Biochemist: The target is a nucleotidyltransferase domain-containing protein from Xanthomonadaceae: MNALNVLALPQVLMRLEQVRVSLEGARTYLFGSITTGRRPAGDLDVLVVCADDVDSDRARKIMSSVCADYPVHLMIMTFAEEAELEFIAGVNAIEVDGRNA

The starting antibody Fv, numbered sequentially along each chain, is: VH: EVQLVESGGGLVQPGGSLRLSCAASEITISNKALRWVRQAPGKGLEWVSDIYREDNTMYADSVKGRFSISRDNSKNTMYLQMSDLRAEDTAVYYCARVGRLSPNGMDVWGQGTTVTVSS VL: DIQMTQSPASLSASVGDRVTISCQASQDIRDKLNWYQHKPGRAPKLLIFDASNLKTGVPSRFSGSGSGTHFTLTISSLQPEDIATYYCLQRYRIPWTFGGGTKVEIK

Co-folded model of the target and the binder:
């Protein structure tokens, strides 16, 4: 069972905050069903947007531990790729605030 | 035809401020990647700054803390606010759109506006 | 920062000559290199993207090749309108860096 449990969401968000320091310069977003207020059992959709291809490769390595522990569907792209696709607007992604307590 | 037109260049004293504009036509710039590149007299091209979203900006180390890139979607215009100007900031400043054919590369450029920082 | 070393800094050739310009990266940038043509008083113009892809509308006498750290731009038969300075740009790692340029003149 790879479905995200509602009780596990705070733990996933905590893990995302823990890795944020290692993802310096990257921006992290949630999208999919969680952004609409509907939370069916399923994976958490996470987008990481990086400055360049080097940072994208590093972000994939860093995020692998989160994806191993929780049902996370990970997308990684550069800011230029996101701008070309207009992905954030297209999926109504919500940024994970780096100032969360 | 997609066009980018820079304006706002001029003569300014060291320590002064200047705002450059890049007006776009035939393209809506909201959420598009835009860039400033400059060329000092007798020198090559140098990257200055990128904007991807309103609050997502990047700067070359030589201008960080002194220059601010921004965008006004209602005017379809990008800006470069330059502060604490120095002689080495003297250049022709080009705006460019990033990404359509080559992400992080430039596929459309303006003709440039000249900034001269001199006593 | 990735340093881009362009050679020669200038060259002079006759109409019809084959011209080759080199660009060397200080580290592997895969194929993430673009070539630009810049004529004085004009907007810079994209010629080649991602090492070898000719932009639509650019004359076929222009071609690009290379990957990794060594790249070339070739003009198979130089024309008078090709007088310009040519720049490479790496798009692999921020900060984005240009080569120093190659000024091409007609003898």
């Amino acid at each position: 069972m790879n479905a995200l449990n509602v009780l596990a969401l705070p733990q996933v968000l905590m893990r995302l905050e823990q890795v944020r320091v290692s993802l310096e310069g990257a921006r992290t977003y949630l999208f999919g069903s969680i952004t609409t207020g509907r939370r069916p059992a399923g994976d958490l959709d996470v987008l990481v947007v990086c400055a360049d291809d080097v940072d994208s490769d590093r972000a994939r390595k860093i995020m692998s531990s989160v994806c191993a522990d929780y049902p996370v569907h990970l997308m990684i792209m550069t800011f230029a790729e996101e701008a070309e696709l207009e992905f954030i607007a297209g999926v109504n992604a919500i940024e994970v605030d780096g100032r969360n307590a | 035809e997609v066009q980018l037109v820079e304006s706002g260049g001029g003569l300014v004293q060291p320590g002064g401020s200047l705002r450059l504009s890049c007006a776009a036509s035939e393209i809506t710039i909201s959420n598009k990647a835009l860039r400033w590149v400059r060329q000092a007299p007798g020198k090559g091209l140098e990257w200055v700054s990128d904007i991807y979203r309103e609050d997502n900006t990047m700067y070359a180390d030589s201008v960080k803390g002194r220059f601010s890139i921004s965008r006004d979607n209602s005017k379809n215009t990008m800006y470069l606010q330059m502060s604490d100007l120095r002689a080495e900031d003297t250049a022709v400043y080009y705006c460019a759109r990033v990404g359509r054919l080559s992400p992080n590369g430039m596929d459309v450029w303006g003709q440039g506006t000249t900034v001269t920082v001199s006593s | 920062d990735i340093q881009m070393t362009q050679s020669p800094a200038s060259l002079s050739a006759s109409v019809g000559d084959r011209v080759t310009i080199s660009c060397q990266a200080s580290q592997d940038i895969r194929d993430k290199l673009n070539w630009y043509q810049h004529k004085p008083g004009r907007a810079p113009k994209l010629l080649i993207f991602d090492a070898s892809n000719l932009k639509t509308g650019v004359p076929s006498r222009f071609s690009g090749s290379g990957s990794g750290t060594h790249f070339t731009l070739t003009i198979s038969s130089l024309q008078p309108e090709d007088i310009a300075t040519y720049y490479c740009l790496q798009r692999y790692r921020i900060p984005w860096t240009f080569g120093g340029g190659t000024k091409v003149e007609i003898k």

Structural biologist: All structures and binding outcomes here are computed predictions, untested by experiment.

Biochemist: What does heavy Y52K + R53V + G99V do?

Structural biologist: It is predicted to weaken binding greatly. Originally, heavy Y52 rests against target F79 and A80, heavy R53 pairs with target E82, and heavy G99 grazes target E84. Losing the ring and the salt bridge may matter, but the variant cannot be placed reliably.

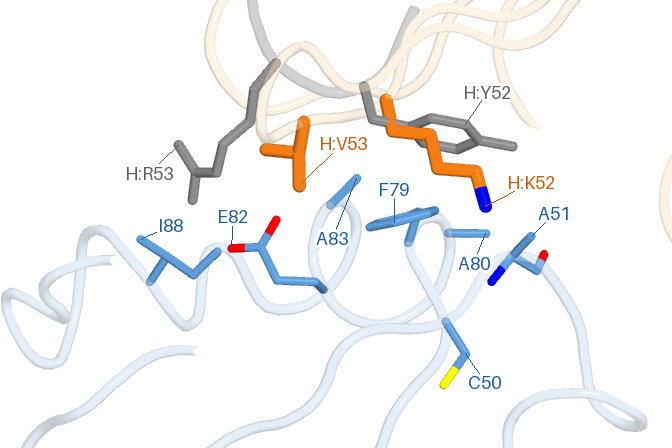
Heavy Y52K + R53V overlaid on the earlier pose near target F79, A80 and E82, with old side chains gray, new ones orange and target residues blue. These views use one predicted model apiece and draw its polar contacts as dashes; the description keeps to bonds found in a majority of the models.

Biochemist: And heavy Y52W + light R93M + light I94H?

Structural biologist: The modelled interaction gets much weaker, with no dependable pose. Tryptophan may be too bulky beside target F79, but the mutations also replace light R93, which touches target V54, and light I94, whose backbone bonds to target D52.

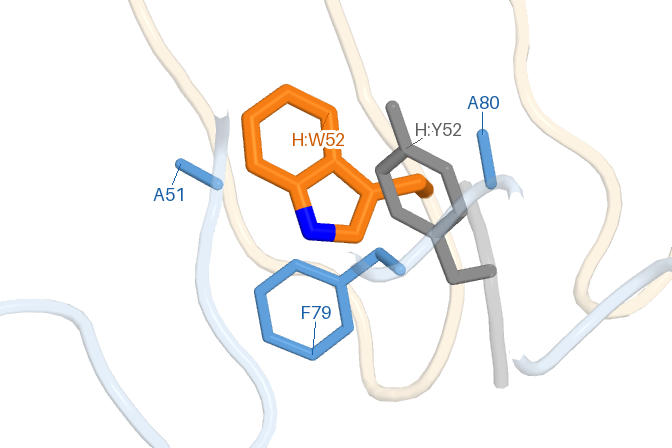
Heavy Y52W beside target A51, F79 and A80.

Biochemist: What about heavy S30I + heavy N56T + light R93L?

Structural biologist: That is expected to reduce affinity. Heavy S30 hardly reaches the target, whereas heavy N56 and light R93 lie against target F79 and V54, making them likelier suspects. The new contacts are uncertain.

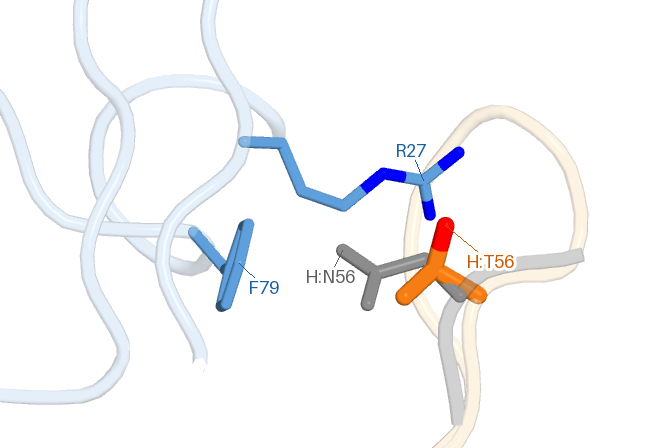
Heavy N56T overlaid on the earlier pose near target R27 and F79.

Biochemist: What happens with light Y92I?

Structural biologist: It is predicted to strengthen binding and becomes the reference, the design that later mutations build on. Tyrosine leans on target D53 and V54; isoleucine still touches the valine and makes backbone-to-backbone hydrogen bonds with both. Light R93 also gains salt bridges to target D52 and D55. The smaller, branched side chain perhaps lets the two backbones approach.

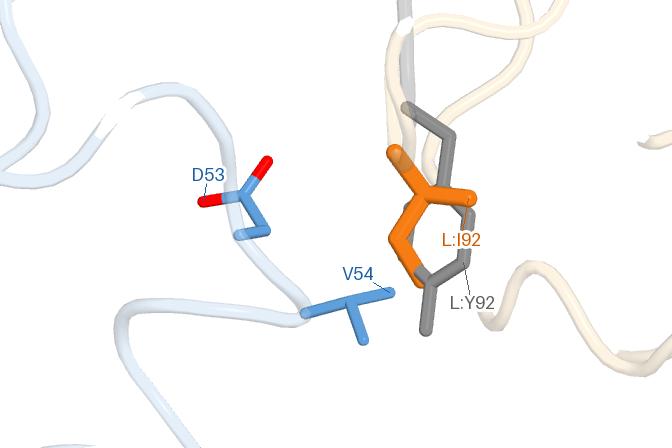
Light Y92I beside target D53 and V54.

Biochemist: How does heavy G99P + heavy L101T + light R93K compare?

Structural biologist: Predicted binding is essentially unchanged, so the reference stays. Heavy T101 hydrogen-bonds to target E84, where leucine only packed, and heavy P99 makes no lasting contact. Light K93 retains target V54 but lacks arginine's salt bridges. Gains and losses may cancel.

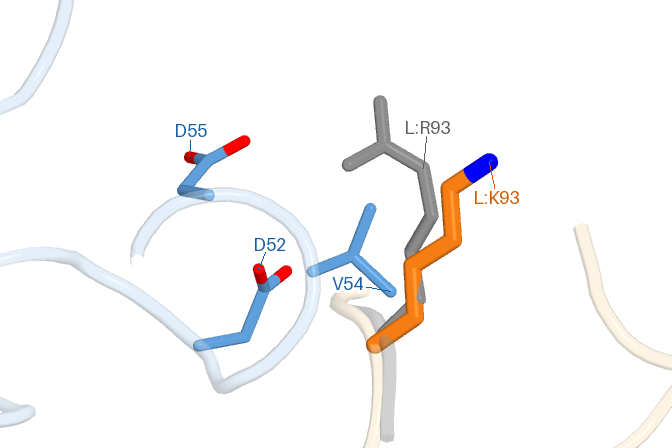
Light R93K near target D52, V54 and D55.

Biochemist: And heavy N56T + heavy V98I + light I92Y?

Structural biologist: This step is predicted to destabilize the complex severely. The antibody sits differently: heavy residue 56 moves from target F79 to L74 and M75, heavy I98 meets target L85, and light Y92 loses the backbone bonds to target D53 and V54.

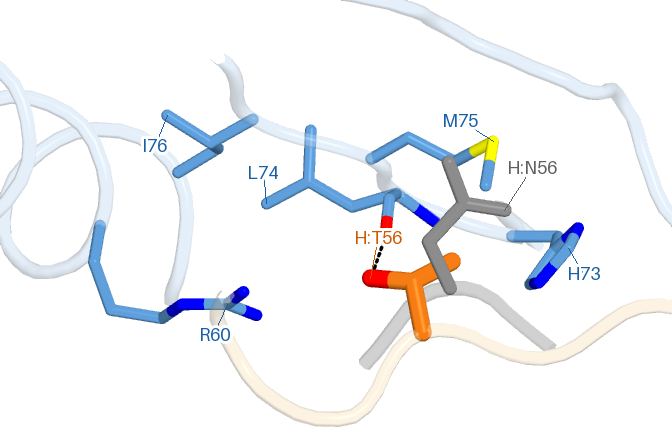
Heavy N56T near target L74 and M75, with the old binder overlaid on the variant's pose.

Biochemist: What comes of heavy L101V + light K32R + light R91K?

Structural biologist: Expected affinity falls sharply. In another altered pose, light R32 pairs with target E86, but the light R91 salt bridge to target D53 and the heavy L101 contact with target E84 disappear. Conserving charge need not conserve an interaction.

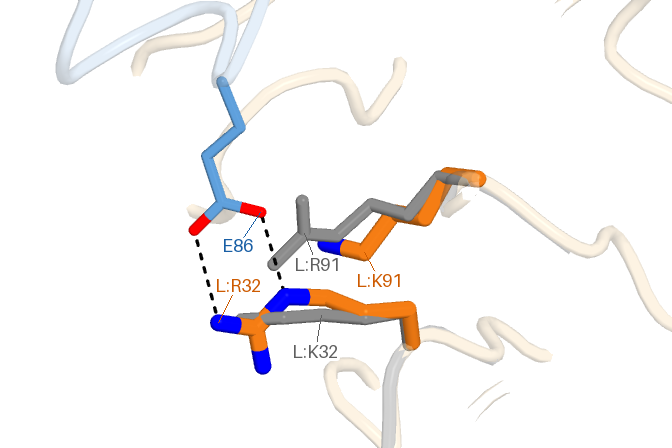
Light K32R + R91K with target E86, the old binder overlaid on the variant's pose.

Biochemist: What about heavy A33K + Y52T + L101S?

Structural biologist: The modelled interaction becomes far weaker, and no clear pose emerges. Small polar residues replace those covering target F79, A80 and E84, while a long lysine replaces an alanine close to target A83. Either lost packing or crowding could be responsible.

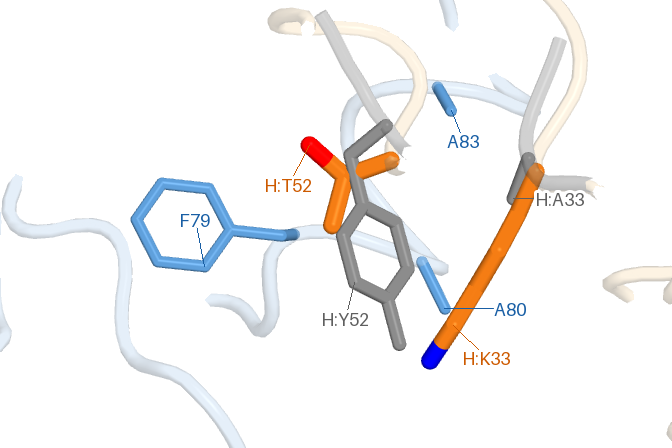
Heavy A33K + Y52T overlaid on the earlier pose near target F79, A80 and A83.

Biochemist: And heavy M58F + light I92Y + light I94S?

Structural biologist: Together they are predicted to weaken binding greatly, leaving the placement unresolved. Heavy M58 normally touches target A51 and F79. Both light positions supply backbone bonds along target D52 to V54, so changing their side chains may disturb the loop's fit.

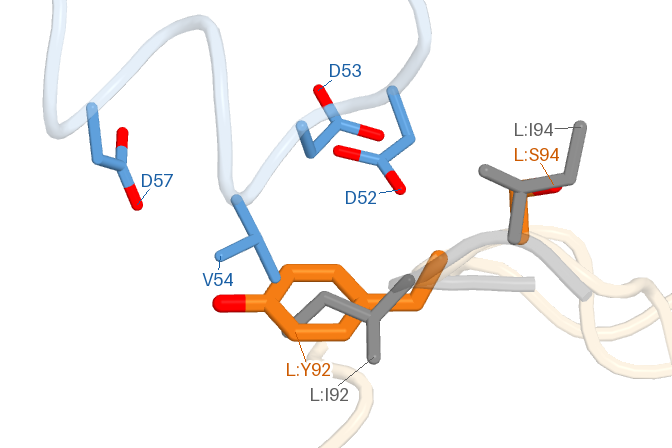
Light I92Y + I94S beside target D52, D53 and V54.

Biochemist: How does heavy M58F + heavy N104S + light R93K fare?

Structural biologist: It is predicted to stabilize the complex and becomes the reference. Heavy F58 keeps methionine's partners, target A51 and F79, and its ring may suit that nonpolar patch. Heavy residue 104 has no persistent contact either way, and light K93 again gives up two salt bridges. Elsewhere, heavy E54 replaces heavy D55 in pairing with target R27 and also bonds to target Y29. No single mutation can take the credit.

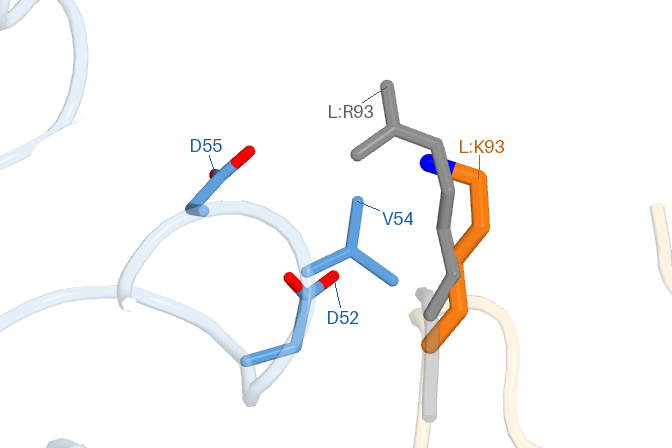
Light R93K beside target D52, V54 and D55.

Biochemist: What does light I94G do?

Structural biologist: It is expected to reduce affinity drastically, with no trustworthy pose. Isoleucine contacts target A51 and bonds through its backbone to target D52. Glycine could still offer that bond, so the side chain probably matters for packing or for holding the loop's shape.

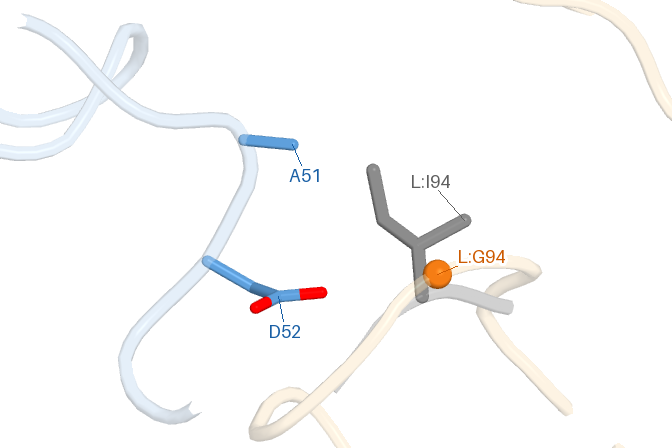
Light I94G beside target A51 and D52.

Biochemist: And heavy K32R + Y52F + F58R?

Structural biologist: The modelled interaction gets far weaker, and the new contacts cannot be assigned. Heavy R58 would bring charge to target A51 and F79, a plausible mismatch. However, the mutations also alter the lysine paired with target E86 and remove the hydroxyl of heavy Y52.

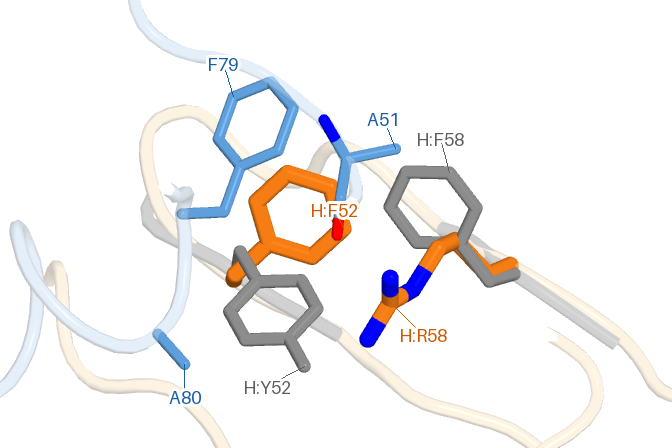
Heavy Y52F + F58R overlaid on the earlier pose near target A51, F79 and A80.

Biochemist: What about heavy N56G + heavy F58M + light I92Y?

Structural biologist: That is predicted to destabilize the complex badly, with no convincing placement. It removes the heavy N56 side chain, which lies between target R27 and F79, and reverses two retained mutations, so their effects cannot be separated.

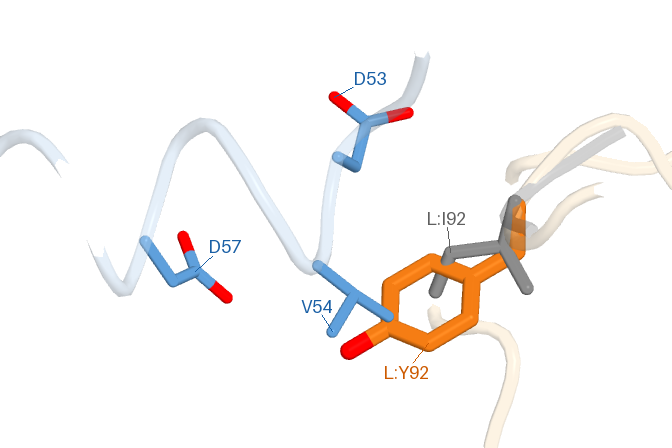
Light I92Y near target D53, V54 and D57.

Biochemist: And heavy K32N alone?

Structural biologist: It is predicted to weaken binding. Lysine forms a salt bridge with target E86, while the shorter, neutral asparagine finds no steady partner. Heavy R53 shifts from target I88 to A83 and E86, apparently without making up for the lost charge pair.

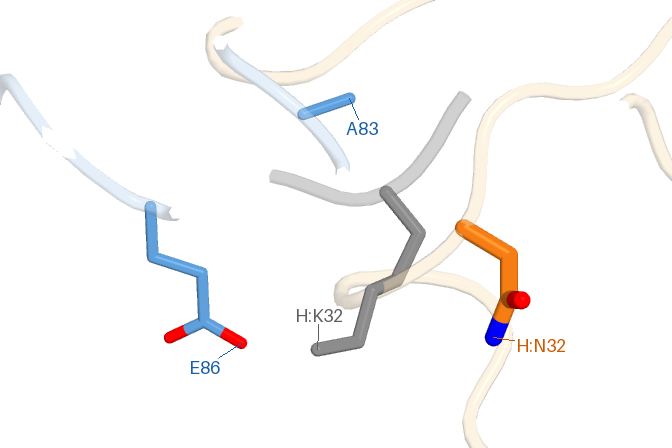
Heavy K32N near target A83 and E86.

Biochemist: What follows from heavy Y52F + heavy N56T + light I94S?

Structural biologist: Expected affinity drops steeply, and the pose is undetermined. In the reference, heavy Y52 covers target F79 and A80, heavy N56 bonds to target R27, and light I94 meets target A51. Losing that isoleucine is a plausible cause, given the glycine result, but is not isolated here.

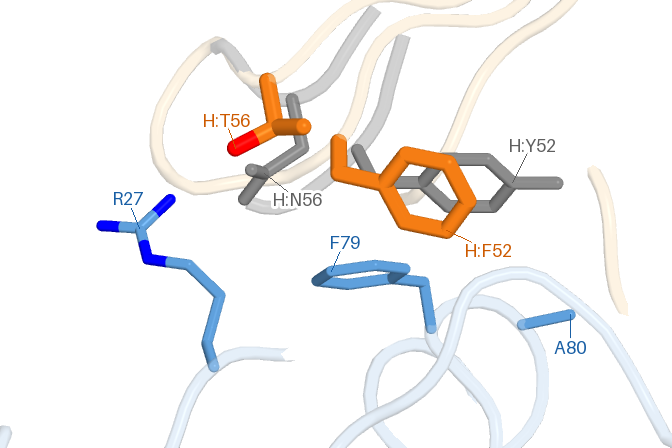
Heavy Y52F + N56T overlaid on the earlier pose near target R27, F79 and A80.

Biochemist: And heavy N31M + L101T + M106K?

Structural biologist: This step is expected to enhance affinity and becomes the reference. Heavy L101 bonded to target E84 through its backbone; threonine also bonds there and offers a hydroxyl suited to a carboxylate. Heavy R53 regains its salt bridge with target E82. Heavy M31 and K106 make no consistent target contact, and heavy L101T also appeared in a neutral step, so the contacts explain the gain only partly.

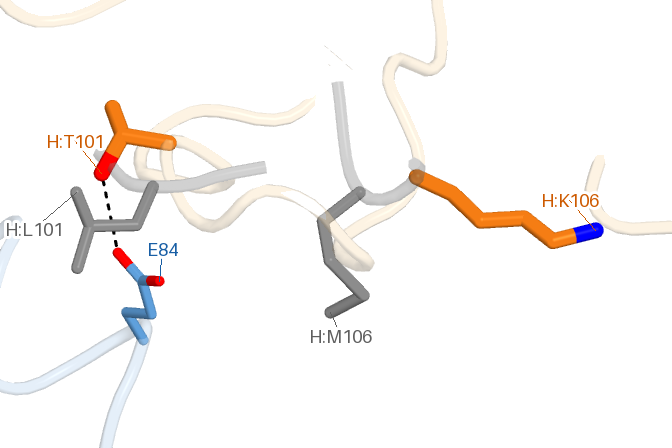
Heavy L101T + M106K with target E84.

Biochemist: Which design comes out best overall?

Structural biologist: The one carrying heavy N31M + M58F + L101T + N104S + M106K and light Y92I + R93K. Its modelled interaction is far stronger than at the start, though confidence in the interface is moderate. Its sequence is: VH: EVQLVESGGGLVQPGGSLRLSCAASEITISMKALRWVRQAPGKGLEWVSDIYREDNTFYADSVKGRFSISRDNSKNTMYLQMSDLRAEDTAVYYCARVGRTSPSGKDVWGQGTTVTVSS VL: DIQMTQSPASLSASVGDRVTISCQASQDIRDKLNWYQHKPGRAPKLLIFDASNLKTGVPSRFSGSGSGTHFTLTISSLQPEDIATYYCLQRIKIPWTFGGGTKVEIK

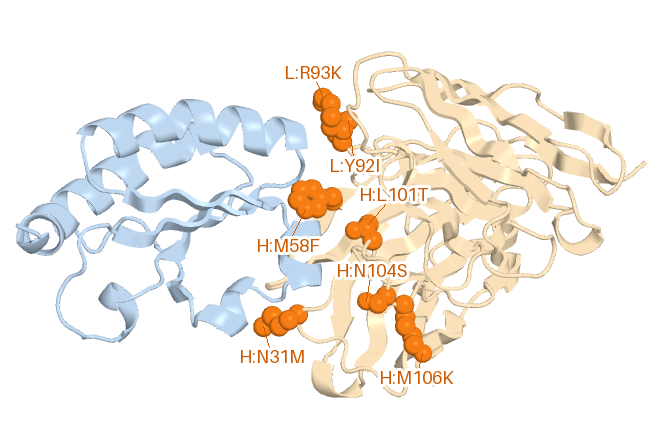
The whole final complex, with the target pale blue, the binder pale orange and side chains that differ from the start as orange spheres.

Biochemist: What does this target want from a binder?

Structural biologist: The predictions favor positive side chains facing its acidic surface: heavy K32 at target E86, heavy R53 at target E82, and light R30 and K32 at target D57 and D53. Small hydroxyl-bearing residues, heavy T101 and S102, suit target E84, while heavy E54 and N56 engage target R27. Aromatic heavy Y52 and F58 cover the patch around target F79. Branched, nonpolar light I92 and I94 support backbone bonds to target D53 and D52.

Single mutations argue against tyrosine at light 92, glycine at light 94 and asparagine at heavy 32. Replacing heavy Y52 or N56 also looks risky, although that evidence comes entirely from combined mutations.